An arginine in a loop near the target's N-terminus marked one edge of this site, which ran across neighbouring strands to a pair of helices. The target was an HPF/RaiA family ribosome-associated protein from Microbulbifer, and the binder was a nanobody. All structures and outcomes came from computation, with nothing measured experimentally.

Target sequence: MKIQVNTDRTIEGNESLEEHTREILERILKHFTEKITRMEVHLGEKRSADHGDIMETHCMLEVRVAGMQPVAVNDSATTLDQAVTGAARKMESMLESEFGRLGR

Starting nanobody: QVQLQESGGGLVQAGGSLRLSCAASGITLSKYTVAWYRQTPGKQRERIAIINRKGEIEYVDSVKGRFTISRDDAKNTMYLQMNSLIPEDTAVYYCNLLRITLSSRTQFWGRGTQVTVSS

In silico complex, binder last:
């Protein structure tokens, strides 16, 4: 499973950030790791939809599974850890639904 | 105690230039990404320029080629050079420090300085 981590100018990418992001994704998505071929993670800041003067930390997570269209989720939170964790849990729920519907 | 003090604002004719400064105290500027924001009455505060600790810079399209952000970490000061000013640049300008880590988000704001561009 390949994981690519991208950051915007407000977040300095480094090996520690990449490794920690991988650890979170692998732990939460552990039941799907053999089916997932690639993950793409985008970290940055995004203006709050409900509070336009407030900037939040944002994670977009795209997952590729062989034989499926790519799936993407988004989450925003105060910290990077929370944003990544939230996105991973949304992806877990989405994949559980997709594999349950397909009988897998 | 952290304080950010903007200076260099004021009234200028269209086509003119201003240089804004933001001096930081109680904090080490080199640990932060620095940015300039501006706000007109009734609108959301807009980030117009940013420079991170690696020196990577980004501008919004409306100021590209006219504004230059810089930082002098040795003097604990950041700057915004504003050239070819137009009346639409009239706003309160704020300096901003930001540090985002895995577990925290730390941010400081200046009090703002008024820039008024007359036609």

Numbering runs sequentially along each chain, and residues belong to the binder unless called the target's. Initially, CDR2 lay against the target's Arg9 and Glu12, CDR3 reached its helices, and both Arg47 and Arg105 formed salt bridges with its Glu45.

## Variant 1

Thr33Arg, Arg53Leu and Ser104Asn came together. Arg53 had a salt bridge with target Glu12, Thr33 grazed target Arg9 and Thr10, and Ser104 grazed target Thr79. The predicted verdict was an impaired binder. No reliable pose emerged, though a new positive charge near target Arg9 may have been unfavourable.

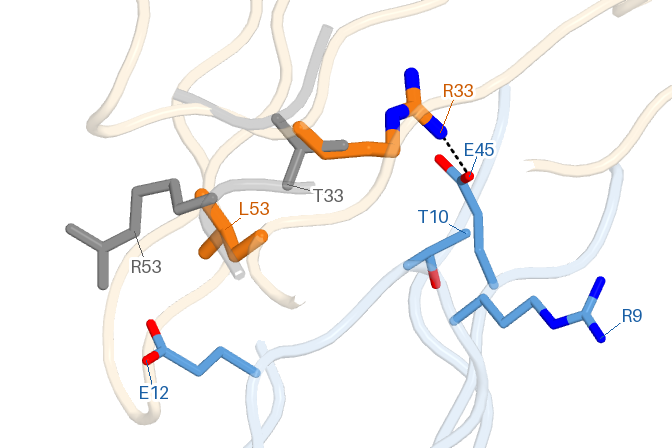
Arg53Leu and Thr33Arg near target Arg9, Thr10, Glu12 and Glu45, with old side chains gray, new ones orange and target residues blue. The close-ups each come from a single predicted structure, whose polar contacts are dashed; the text goes by what most predictions agree on, which may be fewer bonds.

## Variant 2

Ile100Arg and Leu102Phe altered CDR3. Ile100 had rested on target Ile11, Glu45 and Leu80, and Leu102 on target Leu17 and His20. Predicted affinity seemed unchanged, so the starting sequence remained the working design. Arg100 bridged to target Glu45 and Phe102 covered more helix, but Asn52 and Leu98 lost contacts, possibly offsetting the gains.

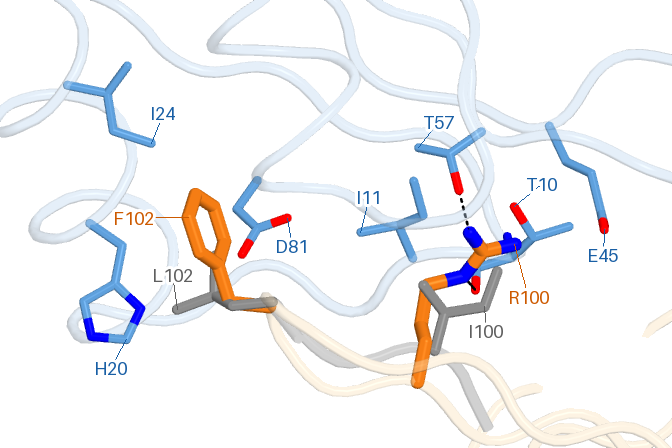
Leu102Phe and Ile100Arg with target Ile11, His20, Ile24 and Glu45.

## Variant 3

Thr33Val accompanied Leu102Phe. Thr33 had skimmed target Thr10, while Leu102 lay on target Leu17 and His20. All told, the variant was predicted to bind more strongly, and it became the working design. Val33 packed against target Thr10. Phe102 kept the backbone hydrogen bonds to target Leu80 and Asp81 and extended its packing to both, and to Ile24. Greater nonpolar coverage at either position could explain the gain.

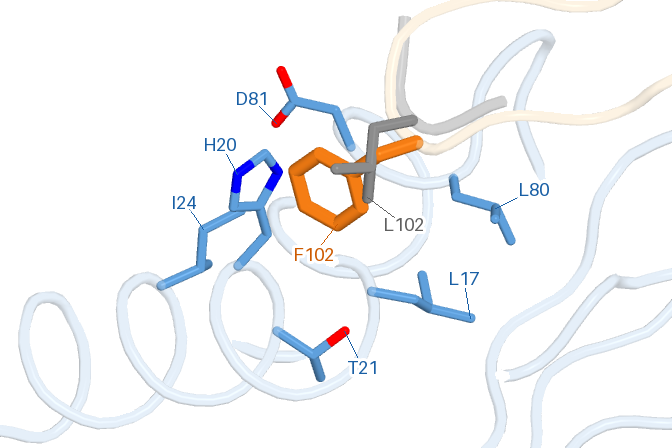
Leu102Phe among target Leu17, His20, Thr21, Ile24, Leu80 and Asp81.

## Variant 4

Arg53His, Ile100Asn and Arg105Asp replaced the partners of target Glu12, Ile11 and Glu45, respectively. Engineered into the working design, they greatly loosened predicted binding. The complex could not be modelled confidently. Asp105 would put like charges together at target Glu45, and Asn100 would bring a polar group onto a largely hydrophobic patch.

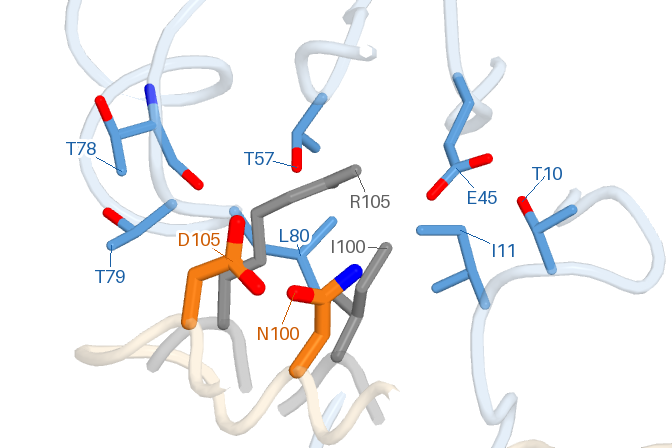
Ile100Asn and Arg105Asp near target Ile11, Glu45, Thr57 and Leu80.

## Variant 5

The swaps were Ile50Asp, Phe102Pro and Ser103Asn. Ile50 had packed against target Thr10, Phe102 spanned the helices, and Ser103 brushed target Thr79. Binding was expected to be weaker than the working design's. Asp50 gained a salt bridge with target Arg9, but Pro102, though keeping its backbone bonds, packed only against target His20. The lost packing probably outweighed the new charge pair.

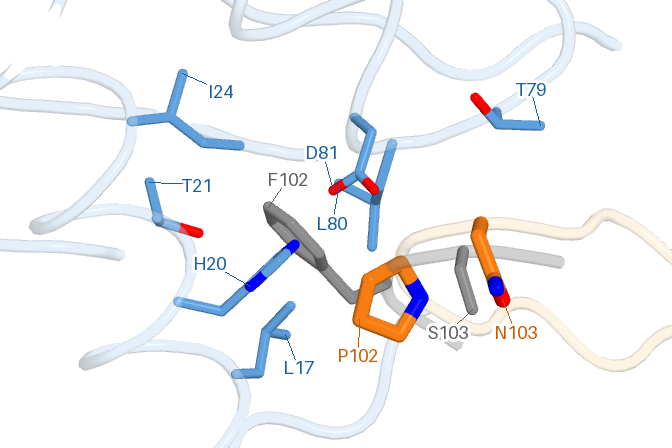
Phe102Pro and Ser103Asn beside target His20, Ile24, Leu80 and Asp81.

## Variant 6

Ile50Tyr, Arg53Thr and Ser103Thr changed residues that respectively packed on target Thr10, paired with its Glu12 and brushed its Thr79. With these introduced, the model showed tighter binding, and all were carried forward. Tyr50 lay against both target Arg9 and Thr10, and Glu58 gained a salt bridge to that arginine. Aromatic rings pack well against arginine, which may have compensated for losing Arg53's salt bridge.

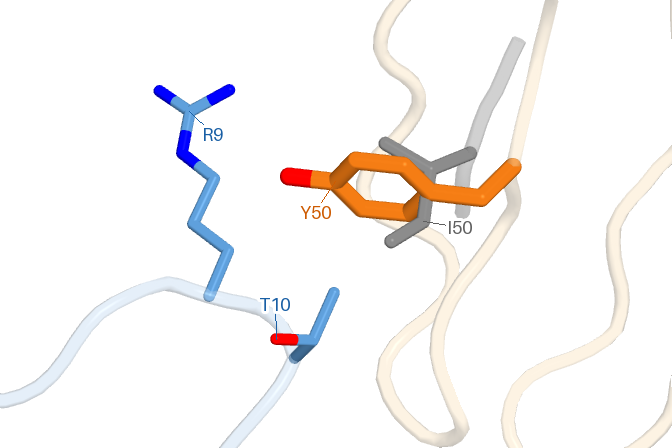
Ile50Tyr against target Arg9 and Thr10.

## Variant 7

Leu98Ser and Gln107Val both lay in CDR3. Leu98 had only grazed target Glu45, and Gln107 had no lasting contact. The computed verdict was an improved binder, and both swaps stayed. Neither new residue held a target contact, although Thr103 now packed against target Asp81. The contacts left the gain largely unexplained.

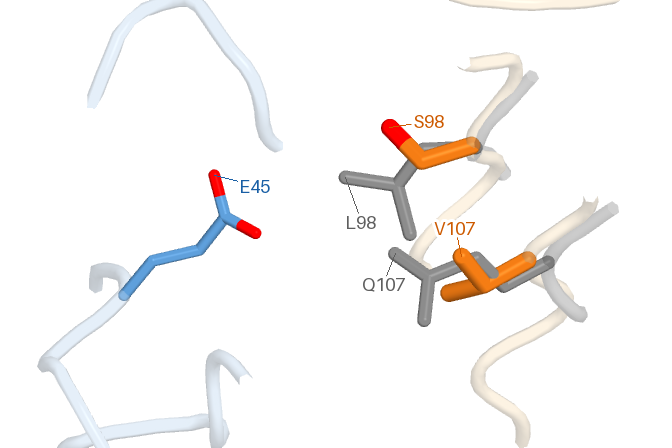
Leu98Ser and Gln107Val, with target Glu45.

## Variant 8

Thr28Ser, Arg99Lys and Thr101Val were combined. Thr28 had no steady contact, Arg99 formed a salt bridge with target Glu12, and Thr101 brushed target Glu12 and Leu80. Modelled affinity appeared the same, and the working design stood. Lys99 lost the salt bridge, suggesting that this pair contributed little.

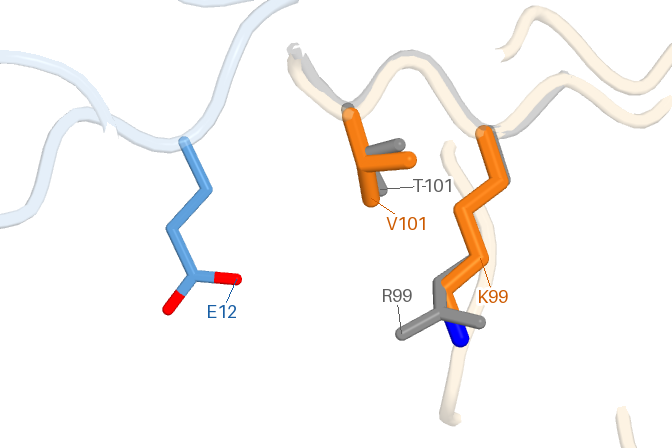
Thr101Val and Arg99Lys near target Glu12.

## Variant 9

Glu56Gln was paired with Thr101Trp. Glu56 had packed against target Arg9 and formed a salt bridge with it, while Thr101 made only glancing contacts. Overall, the variant was predicted to bind far more weakly. Gln56 kept the packing without the charge pair, and Trp101 gained nothing. The missing charge or poorly accommodated bulk could have been responsible.

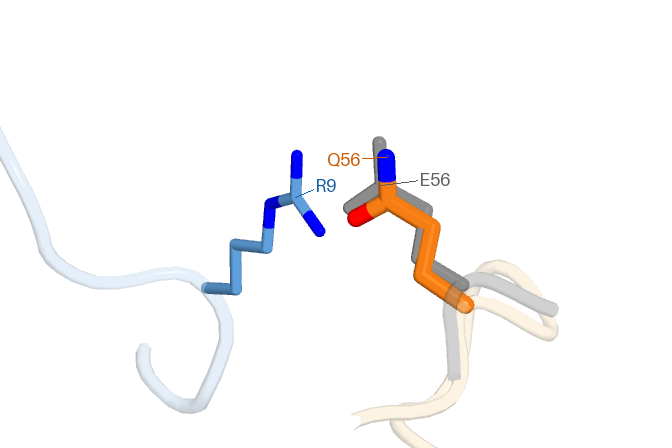
Glu56Gln beside target Arg9.

## Variant 10

Glu58Asp joined Arg99Lys and Thr101Val. Glu58 and Arg99 had salt bridges with target Arg9 and Glu12, respectively, and Thr101 brushed the latter. The swaps preserved predicted binding and were not adopted. The shorter Asp58 hardly reached target Arg9 and Lys99 lost contact, so neither bridge seemed essential, at least with the charges retained.

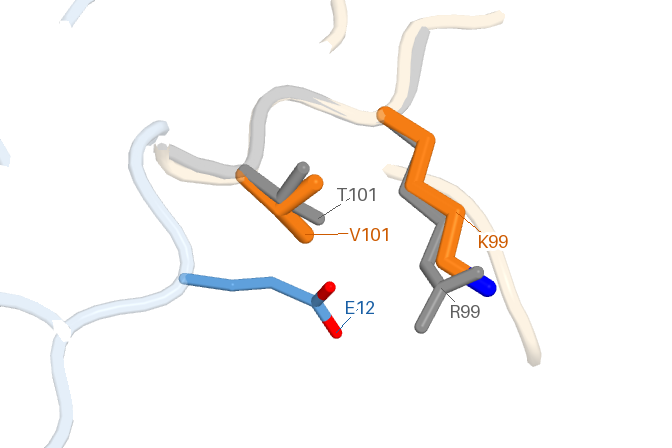
Thr101Val and Arg99Lys alongside target Glu12.

## Variant 11

This variant carried Tyr50Lys, Thr103Val and Ser104Gly. Tyr50 had covered target Arg9 and Thr10, Thr103 rested on target Asp81, and Ser104 skimmed target Thr79. Expected binding fell far below the working design's. No dependable pose was found. Lys50 may have repelled target Arg9, and glycine may have made CDR3 too flexible.

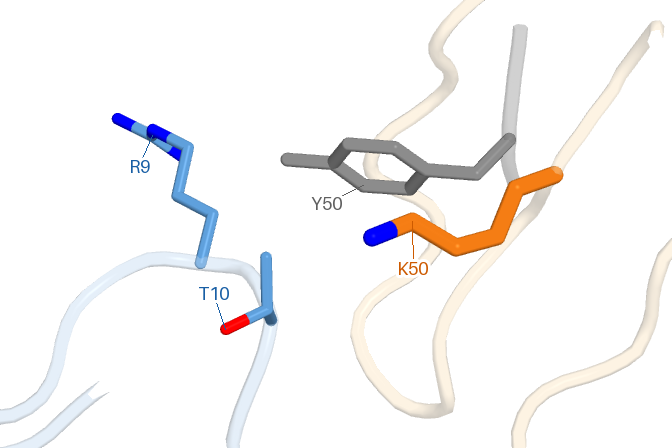
Tyr50Lys near target Arg9 and Thr10.

## Variant 12

Val34Leu and Thr101Val replaced a CDR1 residue without steady contact and a CDR3 residue grazing target Glu12 and Leu80. Introducing them left modelled binding steady, and neither was kept. Val101 packed against target Glu12, apparently too small a change to matter.

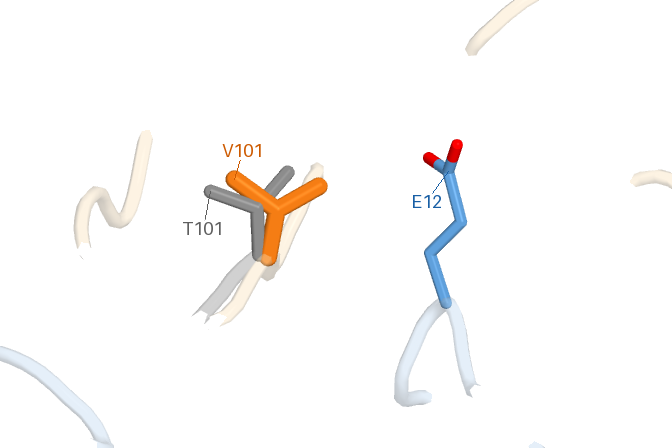
Thr101Val next to target Glu12.

## Variant 13

Ile100Glu came with Arg105Pro. Ile100 had packed against target Ile11, Glu45 and Leu80, while Arg105 bridged to target Glu45 and bonded to the backbone of its Met55. The prediction was a severely impaired binder. With no trustworthy pose, the cause was uncertain, but the swaps added negative charge near target Glu45 while removing a positive partner.

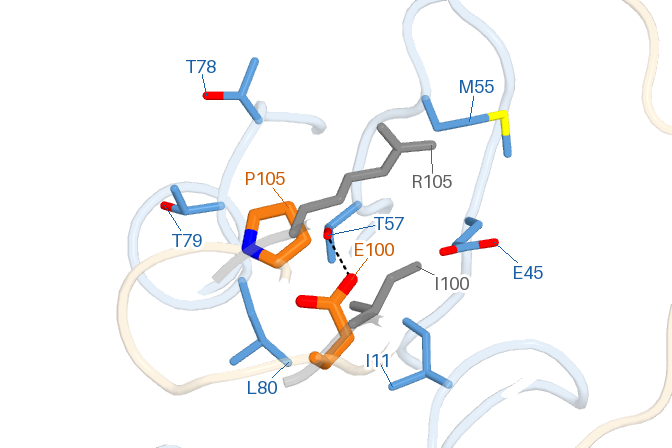
Ile100Glu and Arg105Pro near target Ile11, Glu45, Met55 and Leu80.

## Variant 14

Tyr50Trp, Ile100Phe and Phe102Gly altered the residues covering target Arg9, Ile11 and the helices, respectively. Computed affinity appeared much lower. The binder could not be placed with confidence. Glycine would leave the helical surface bare, and the larger rings may have crowded their sites.

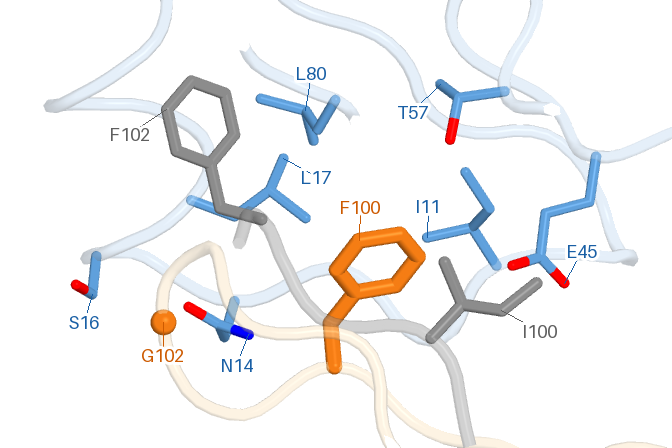
Ile100Phe and Phe102Gly near target Ile11, Leu17, Glu45 and Leu80.

## Variant 15

Val33Thr and Tyr50Ile restored starting residues. Val33 and Tyr50 had both packed against target Thr10, with Tyr50 also covering its Arg9. On balance, the variant was predicted to bind much more weakly. Thr33 scarcely reached target Thr10, and Ile50 no longer packed on target Arg9. Covering this loop evidently mattered, though the two contributions were not separated.

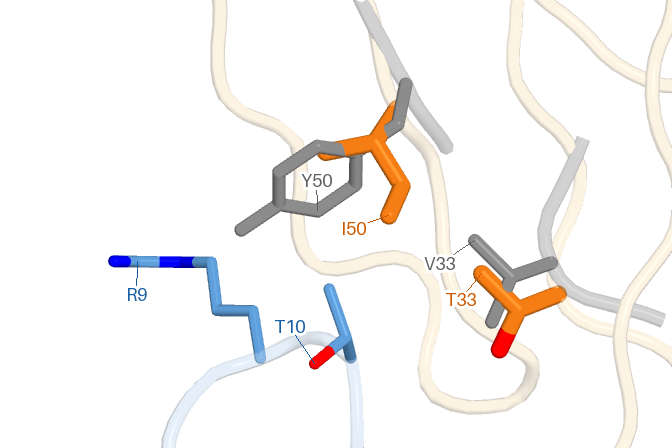
Tyr50Ile and Val33Thr at target Arg9 and Thr10.

## Variant 16

Glu58Lys and Phe102Thr replaced a salt-bridge partner of target Arg9 and the ring lying across the helices. Built into the working design, they sharply loosened computed binding. No convincing pose resulted. Charge repulsion at target Arg9 and reduced helix packing were both plausible causes.

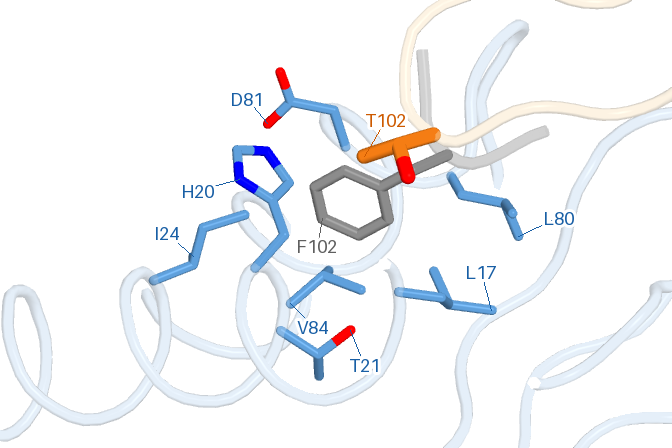
Phe102Thr among target Leu17, His20, Ile24, Leu80 and Asp81.

## Variant 17

Glu58Ile was combined with Ile100Leu. Glu58 had paired with target Arg9, and Ile100 had packed against target Ile11, Glu45 and Leu80, with a backbone bond to its Glu12. Binding was expected to be far weaker than the working design's. Ile58 offered only packing, Leu100 lost the target Glu45 and Glu12 contacts, and Arg105 shifted away from target Met55. Lost negative charge, a reseated CDR3 or both may have been to blame.

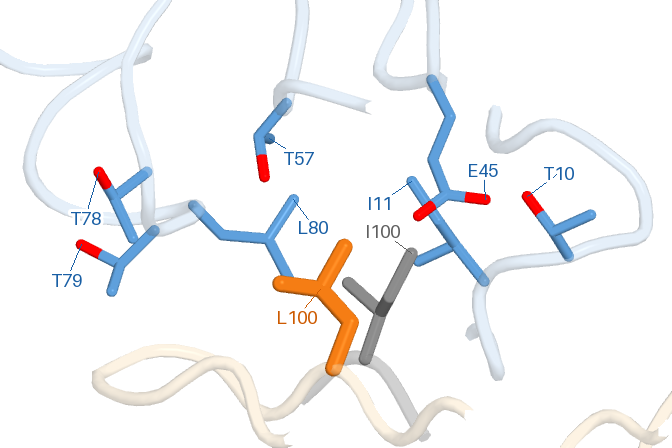
Ile100Leu near target Ile11, Glu45, Thr57 and Leu80.

## Variant 18

Thr28Ser, Leu29Ile and Thr103Tyr were introduced together. The two CDR1 residues had no steady contact, and Thr103 rested on target Asp81. The model showed tighter binding, and all were kept. Tyr103 packed against target His20 as well as Asp81. Since the CDR1 swaps made no contacts, the ring was the likeliest contributor.

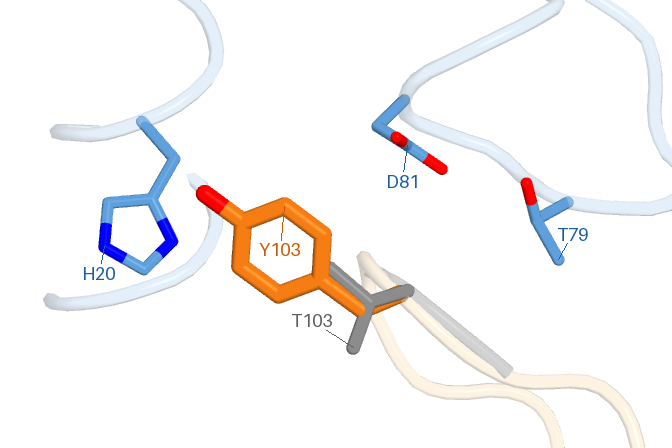
Thr103Tyr beside target His20, Thr79 and Asp81.

## The resulting design

Variant 18 was the best overall, with a confidently modelled interface and predicted binding far stronger than the start's. It carried Thr28Ser, Leu29Ile, Thr33Val, Ile50Tyr, Arg53Thr, Leu98Ser, Leu102Phe, Ser103Tyr and Gln107Val.

Final nanobody: QVQLQESGGGLVQAGGSLRLSCAASGISISKYVVAWYRQTPGKQRERIAYINTKGEIEYVDSVKGRFTISRDDAKNTMYLQMNSLIPEDTAVYYCNLSRITFYSRTVFWGRGTQVTVSS

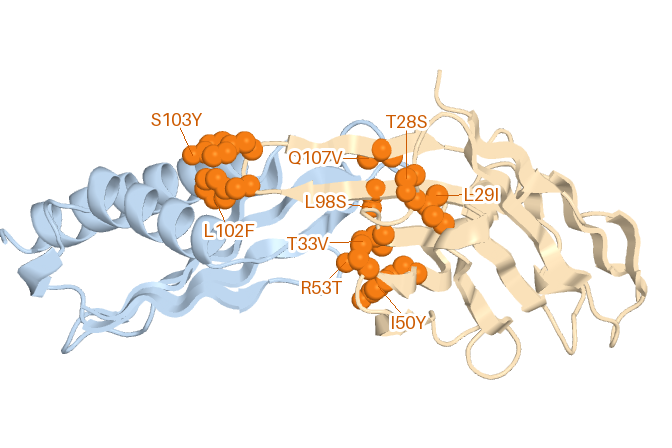
The final complex, with the target pale blue, the binder pale orange and side chains differing from the start as orange spheres.

## What the target wants

Because swaps came in groups, individual preferences remained inferences. At the target's Arg9 and Thr10, the predictions favoured a small nonpolar residue at binder position 33, tyrosine at 50, and acidic residues at 56 and 58. On the target's helices, they favoured aromatic rings at binder positions 102 and 103, with the backbone of 102 bonded to target Leu80 and Asp81. Between these patches, they favoured Ile100 against target Ile11 and Leu80, although arginine was tolerated alongside Leu102Phe, and Arg105 against target Met55, near its Glu45. Salt bridges to target Glu12 appeared dispensable.

The predictions argued against adding positive charge near target Arg9, adding negative charge near target Glu45, or putting a small side chain at binder position 102.